The target was the TrbG/VirB9 family P-type conjugative transfer protein from Hyphomicrobiales.

Target sequence: MPGAGVPAEQLSFAYSVSGSAGWRPTRVYSDGQKTYIQFPRSISGQDAPVLFVVSGGQNRIVNYRMKSNMMVVDYNIDRAVLVSGVGWKQQKVTISKGGR

Starting minibinder: VEYRADDDDDGGVTFAYQTDRQPAPLRVPIISLGEFIVIVIQAFSPDPLDDPDEIRQIADAGKEALRRYLAERGIDPAVLAGRRWLLQVAYRED

Here is the predicted structure of the unmutated complex.
Amino acid sequence: MPGAGVPAEQLSFAYSVSGSAGWRPTRVYSDGQKTYIQFPRSISGQDAPVLFVVSGGQNRIVNYRMKSNMMVVDYNIDRAVLVSGVGWKQQKVTISKGGR
Amino acid sequence: VEYRADDDDDGGVTFAYQTDRQPAPLRVPIISLGEFIVIVIQAFSPDPLDDPDEIRQIADAGKEALRRYLAERGIDPAVLAGRRWLLQVAYRED
């Protein structure tokens, strides 16, 4: 399981997800170094979405790994946008870290 | 290079890049995102795509495929002016 080497109390689940895409993430959490984004299993039948990360007032594209329906990003995400499709058929989902 | 037409519900322009690493061509979607044009390289493990020269070759092929796509449609290449090209690698463990 992603994050298996990290005790559960060290994981942060304080993320909000907005957007209406059918592939909308069901769970997002971080171990402070990596971010894990769980998708519905249907994500494996489509091309990989773009991950657009906002950090420190800067926009970044970072690489990621897909393990089945889990996206693993070697970055502690504060805010991100996931994009699939082009033009008016483009679907966007926003992920934001919320405070606890 | 494979294109998906604008009337395809999957959207985007996708091209195929033939590589010695895999028997099937890599799918390389090209996505417009505001000021950015993003080339997405979908690599399959366990043989990660971490050679900068190969990544650059795939990205250059994608740029050329997009330019050819626009030219075939009679679309003015100025639509690409001022856009920032970004590359993202998605490693899949299917």

Every structure and binding outcome here came from prediction, and nothing was measured.

## Candidate 1

Gly12Asp, Ser32Ala and Tyr91Phe left predicted affinity about the same, so the starting design remained the running best. Asp12 lay more firmly against target Val86, and binder Glu93 gained a salt bridge to target Arg65. Ala32 kept its hydrogen bond to target Gln90, and Phe91 its pairing with target Tyr64 and Met66. These bonds used the binder's backbone, which probably explained the tolerance.

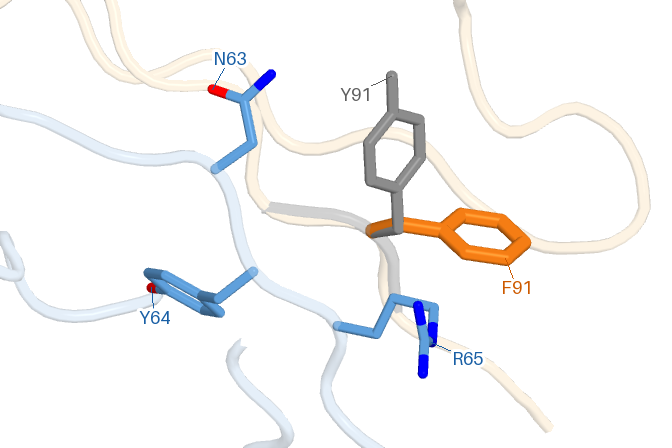
Tyr91Phe beside target Asn63, Tyr64 and Arg65, with the old side chain gray, the new one orange and target residues blue. Here and below, any dashes link polar atoms that lie close in one sampled model; the text goes by what most predictions agree on, which may be fewer bonds.

## Candidate 2

With Gln42Arg and Gln88Val, the binder was predicted to bind far worse, and no reliable complex emerged. Gln42, in the binder's third strand, had hydrogen-bonded to target Asp47 and the Ala48 backbone. Gln88, in the fourth, had rested against target Val50, Ile61 and Tyr64 while bonding to the backbone of Leu51 and Val62. Valine could not supply those bonds, and arginine may have been too long.

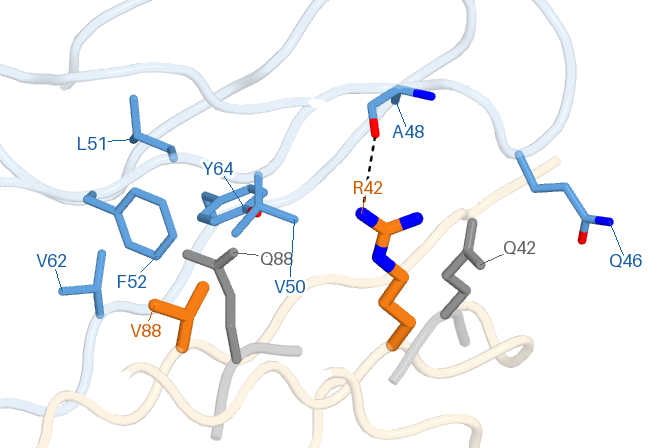
Gln88Val and Gln42Arg near target Ala48, Val50, Leu51, Val62 and Tyr64.

## Candidate 3

Asp6Glu and Ser32Thr gave what was expected to be a weaker binder, with uncertain placement. Asp6, in a binder loop, had only grazed target Lys89, and threonine could in principle have kept Ser32's backbone bond to target Gln90. The contacts did not explain the loss.

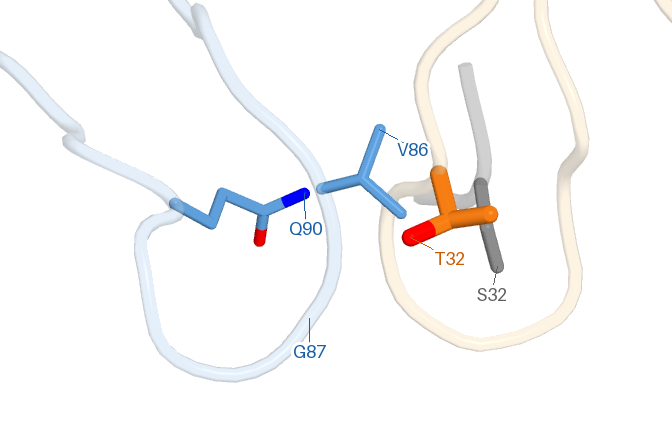
Ser32Thr near target Val86, Gly87 and Gln90.

## Candidate 4

Predicted affinity was far lower with Leu33Met, Leu86Phe and Gln88Asn, and the docking became unreliable. Binder Leu33 had covered target Phe52 and Val83, and Leu86 had met target Ile61, so both replacements reshaped hydrophobic contacts. Asn88 retained an amide but, being one carbon shorter, may not have reached the target backbone.

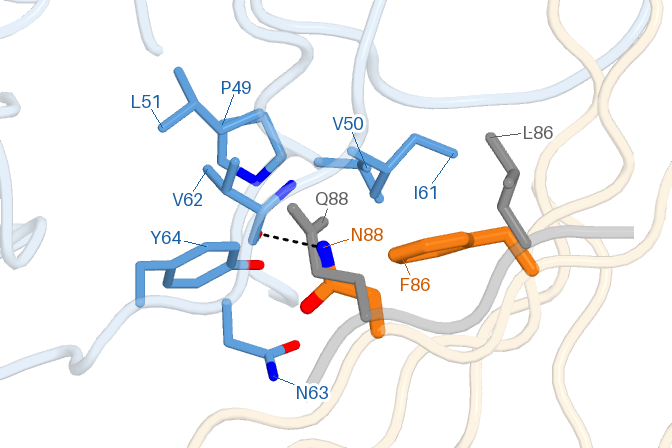
Gln88Asn and Leu86Phe near target Val50, Leu51, Ile61 and Val62.

## Candidate 5

Ile31Val with Gln42Arg was far inferior by the score and yielded no trustworthy complex. Valine shortened the second-strand side chain that had touched target Val50. Arg42 had now appeared in two heavy losses, suggesting that a positive charge near target Asp47 could not simply replace glutamine's hydrogen bonds, though it was never tested alone.

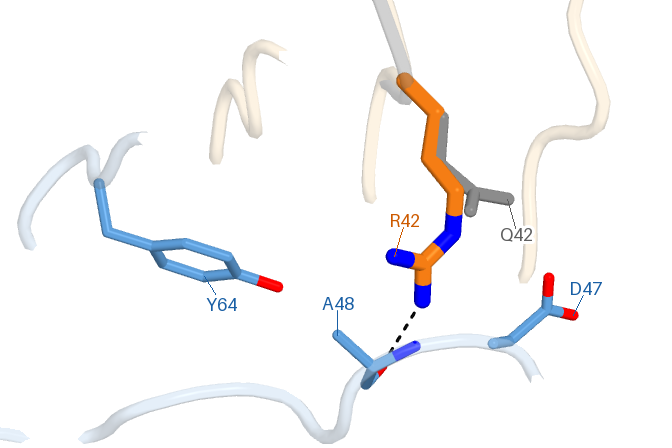
Gln42Arg beside target Asp47, Ala48 and Tyr64.

## Candidate 6

The candidate carrying Leu86Phe, Arg92Lys and Glu93Val was expected to be a far weaker binder and could not be placed with confidence. Binder Arg92 had bonded to the backbone of target Gln46 and leaned on Met66, while Glu93 had paired with Met66 and touched Lys67. Losing the guanidinium, removing an acid beside basic target residues, or crowding target Ile61 with Phe86 could each have contributed.

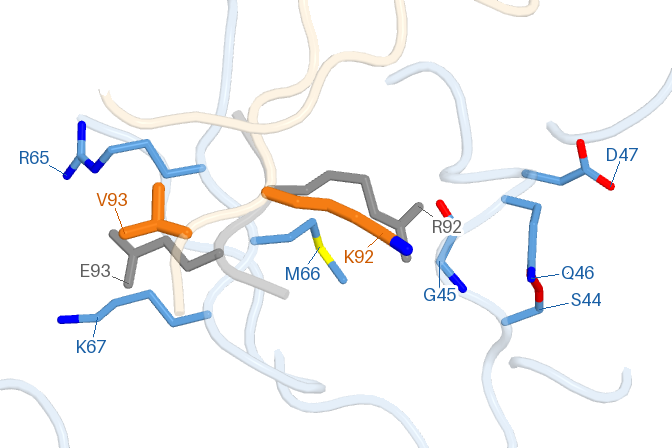
Arg92Lys and Glu93Val near target Gln46, Arg65, Met66 and Lys67.

## Candidate 7

Ile31Asn, Gln42Trp and Gln88Leu were together predicted to bind far worse, with no dependable binding mode. They put a polar group where the binder had met target Val50 and removed both interface glutamine amides. That likely mismatched a surface whose hydrophobic side chains lay beside backbone groups needing hydrogen-bond partners.

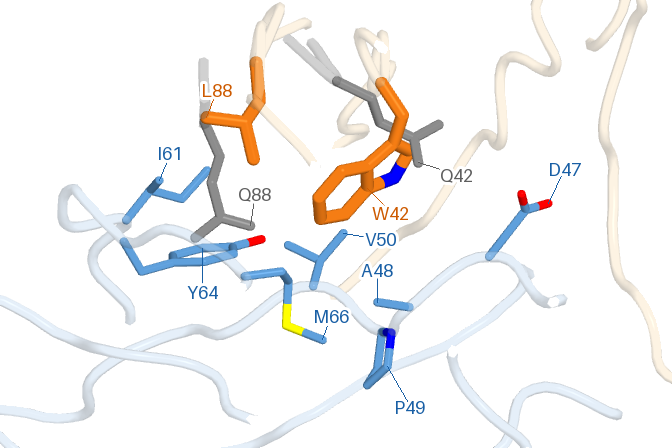
Gln88Leu and Gln42Trp near target Asp47, Ala48, Val50, Ile61 and Tyr64.

## Candidate 8

Gly11Trp and Gln88Trp lowered predicted affinity and left the binder's position in doubt. Gly11, in a binder loop, had only brushed target Val86. Trp88 offered more hydrophobic surface for target Val50 and Ile61, but its rigid ring probably could not reproduce glutamine's bonds to the target backbone.

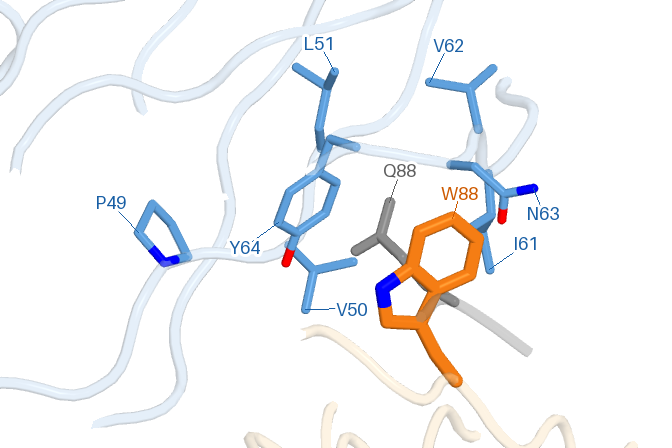
Gln88Trp among target Val50, Leu51, Ile61, Val62 and Tyr64.

## Candidate 9

Paired with Tyr91Met, Gln88Trp was far inferior by the score, again without a credible complex. Methionine could in principle have kept Tyr91's backbone pairing with target Tyr64 and Met66. Suspicion therefore fell on position 88, where every replacement had accompanied a loss, although always alongside other substitutions.

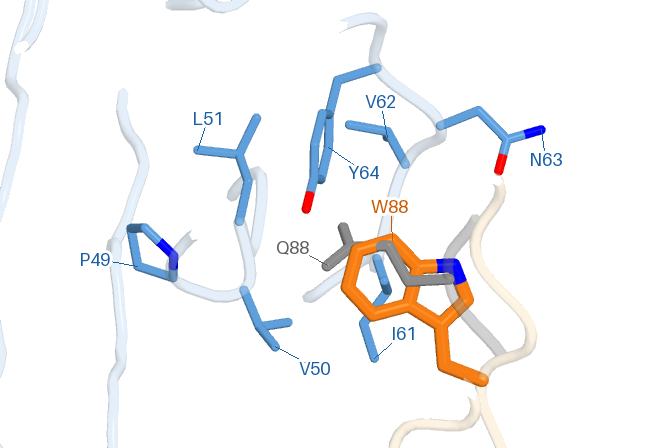
Gln88Trp near target Pro49, Val50, Ile61, Asn63 and Tyr64.

## Candidate 10

Gly12Glu and Pro25Arg produced what was expected to be a far stronger binder, which became the running best. Glu12, in the binder's first strand, settled against target Val86. Arg25 made slight contact with target Asp47, whereas proline had made no steady contact with the target.

The binder also shifted. Its Arg27 traded a salt bridge with target Asp47 for hydrogen bonds to Ser84 and the Ala48 backbone, and its Ile30 gained a backbone bond to target Gln90. Binder Pro29 left target Asp47, and binder Leu33 left target Val83. Since Asp12 had also reached Val86 without a net gain, the rearrangement may have mattered more than that contact, but neither substitution was isolated.

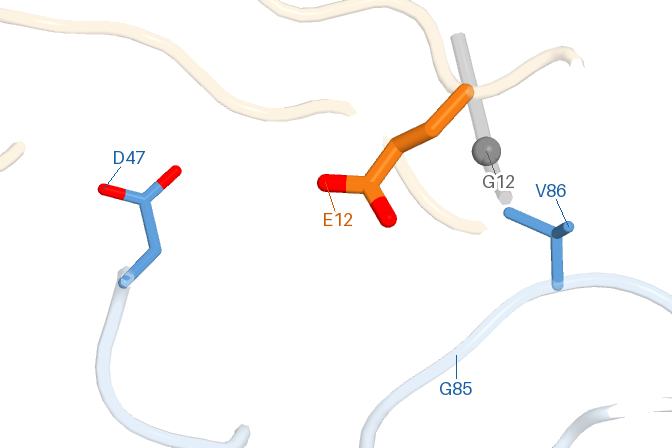
Gly12Glu with target Asp47, Gly85 and Val86.

## Candidate 11

Predicted affinity fell far below the running best with Gln42Met, Leu87Phe and Tyr91Met. In the shifted arrangement, Gln42 had hydrogen-bonded to target Tyr64 and the backbone of Ala48 and Pro49, whereas Met42 merely lay against Asp47. Contacts at binder positions 87 and 91 were unchanged, pointing to the missing amide as the likeliest cause. The binder moved, Arg27 returned to target Asp47, and Ile30 lost its bond to target Gln90.

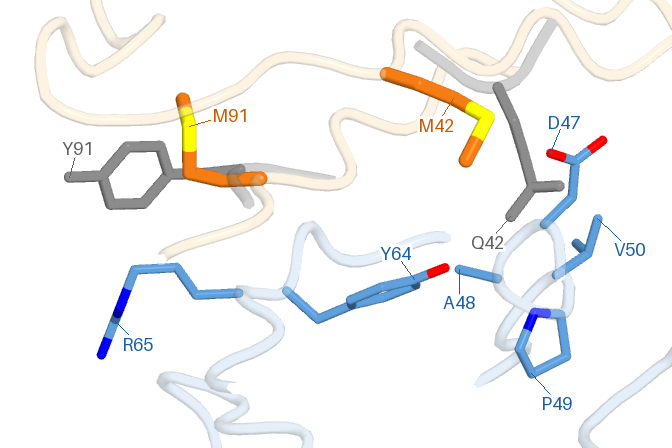
Tyr91Met and Gln42Met near target Asp47, Ala48, Pro49, Tyr64 and Arg65.

## Candidate 12

With Glu12Lys and Glu93Phe, the design was predicted to bind far worse. Lys12 hardly reached target Val86, and Phe93 kept the backbone pairing with target Met66 but lost contact with Arg65. Binder Arg27 again traded target Ser84 for Asp47, and binder Val38 left target Phe52. The basic patch of target Arg65 and Lys67 plausibly suited an acid better than an aromatic ring.

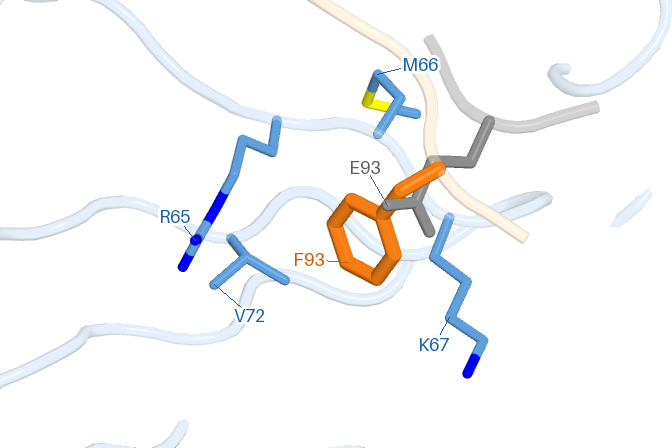
Glu93Phe beside target Arg65, Met66 and Lys67.

## Candidate 13

Phe44Ser, Leu86Ile and Val89Pro proved far inferior by the score, and no convincing complex formed. Binder Phe44 had only skimmed the target, and Ile86 stayed hydrophobic. Val89, however, had made backbone hydrogen bonds with target Asn63 and Tyr64. Proline lacks a backbone NH and distorts strands, so it probably disrupted that pairing.

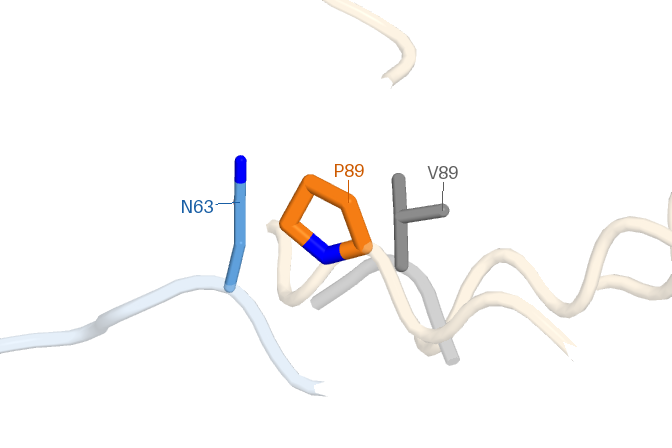
Val89Pro next to target Asn63.

## Candidate 14

A far weaker binder was expected from Glu12Ile, Leu33Ala and Glu93Val, with no well-defined docking. Alanine was presumably too small to replace Leu33 against target Phe52, Val81 and Lys92. The other substitutions removed the binder's acids beside target Val86 and Arg65, so the loss could not be pinned on one site.

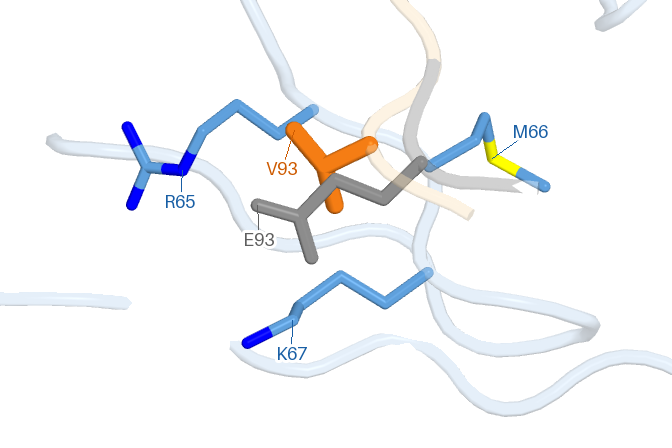
Glu93Val near target Arg65, Met66 and Lys67.

## Candidate 15

Asp9Glu, Leu49Ile and Tyr91Gln raised predicted affinity and were carried forward into the new running best. Binder loop positions 9 and 49 had no lasting target contact before or after. Gln91 preserved the backbone pairing with target Tyr64 and Met66 and the contact with Arg65, while nearby Glu93 gained a salt bridge to target Lys67. That bridge may have helped, but which substitution enabled it was unclear.

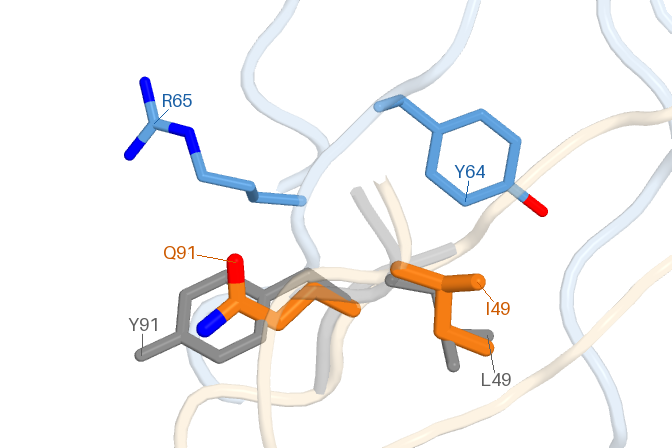
Tyr91Gln and Leu49Ile, shown with target Tyr64 and Arg65.

## Candidate 16

Against that running best, Glu12Thr, Ser32Ala and Phe44Trp were predicted to bind worse. Thr12 scarcely met target Val86, Ala32 kept the backbone bond to target Gln90 but lost the one to Lys92, and Trp44 gave up Phe44's contacts with target Asp47 and Ala48. As the binder shifted, its Arg25 lost a salt bridge to target Asp47, and its Arg27 took over, leaving the Ala48 backbone. Ala32 had been tolerated in candidate 1, so the other substitutions seemed likelier causes, though the context differed.

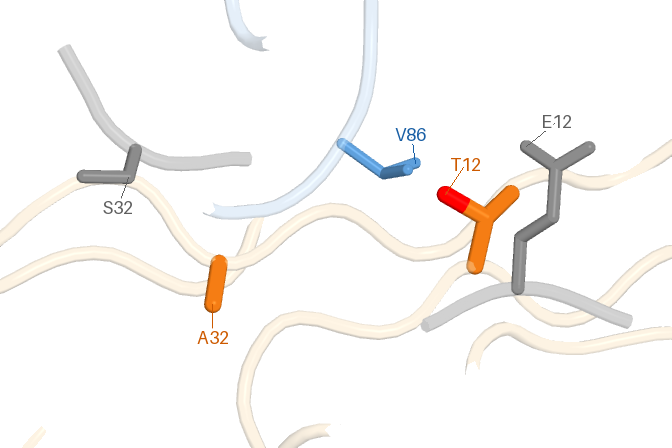
Ser32Ala and Glu12Thr with target Val86, the old binder laid onto the new pose.

## Candidate 17

Arg25Lys, Ile30Thr and Phe36Leu gave far lower predicted affinity and no reliable placement. Lysine kept the charge but may not have matched Arg25's salt bridge to target Asp47. Leucine offered less surface than Phe36 had laid against target Phe52 and Asn59. Ile30 had bonded to target Gln90 through its backbone, so the effect of threonine was harder to judge.

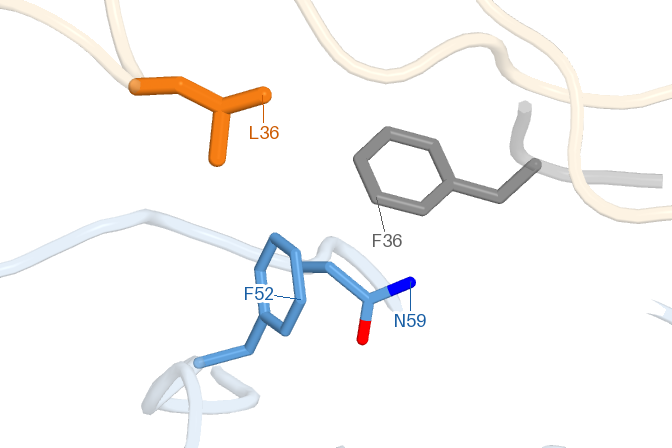
Phe36Leu near target Phe52 and Asn59, with the variant laid onto the earlier design's pose.

## The overall best and what the target favored

Candidate 15 was the overall best, carrying Asp9Glu, Gly12Glu, Pro25Arg, Leu49Ile and Tyr91Gln. It had a confidently modelled interface and was predicted to bind far better than the start.

Final sequence: VEYRADDDEDGEVTFAYQTDRQPARLRVPIISLGEFIVIVIQAFSPDPIDDPDEIRQIADAGKEALRRYLAERGIDPAVLAGRRWLLQVAQRED

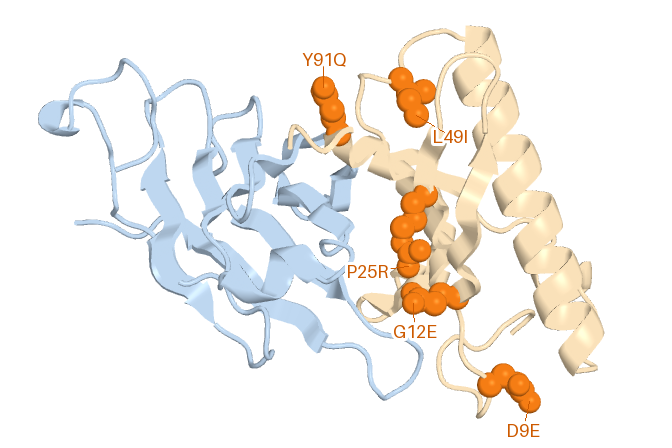
The whole final complex, with the target pale blue, the binder pale orange and side chains that differ from the start as orange spheres.

Because substitutions always came in groups, the preferences at single positions remained inferences. The predictions favored unbroken backbone pairing of binder positions 89, 91 and 93 with target Tyr64 and Met66, with some side-chain freedom at 91. They favored glutamines at binder 42 and 88 to satisfy the target's backbone, and hydrophobic residues such as Ile31, Leu33, Phe36 and Leu86 over target Val50, Phe52, Ile61 and Val83.

Around that core, the preferred binder had Glu12 against target Val86, Glu93 beside target Arg65 and Lys67, and Arg25 at target Asp47, with Arg27 bonding to target Ala48 and Ser84. The predictions argued against replacing either glutamine, putting proline in the pairing strand, shrinking the hydrophobic side chains, or removing the acids at 12 and 93.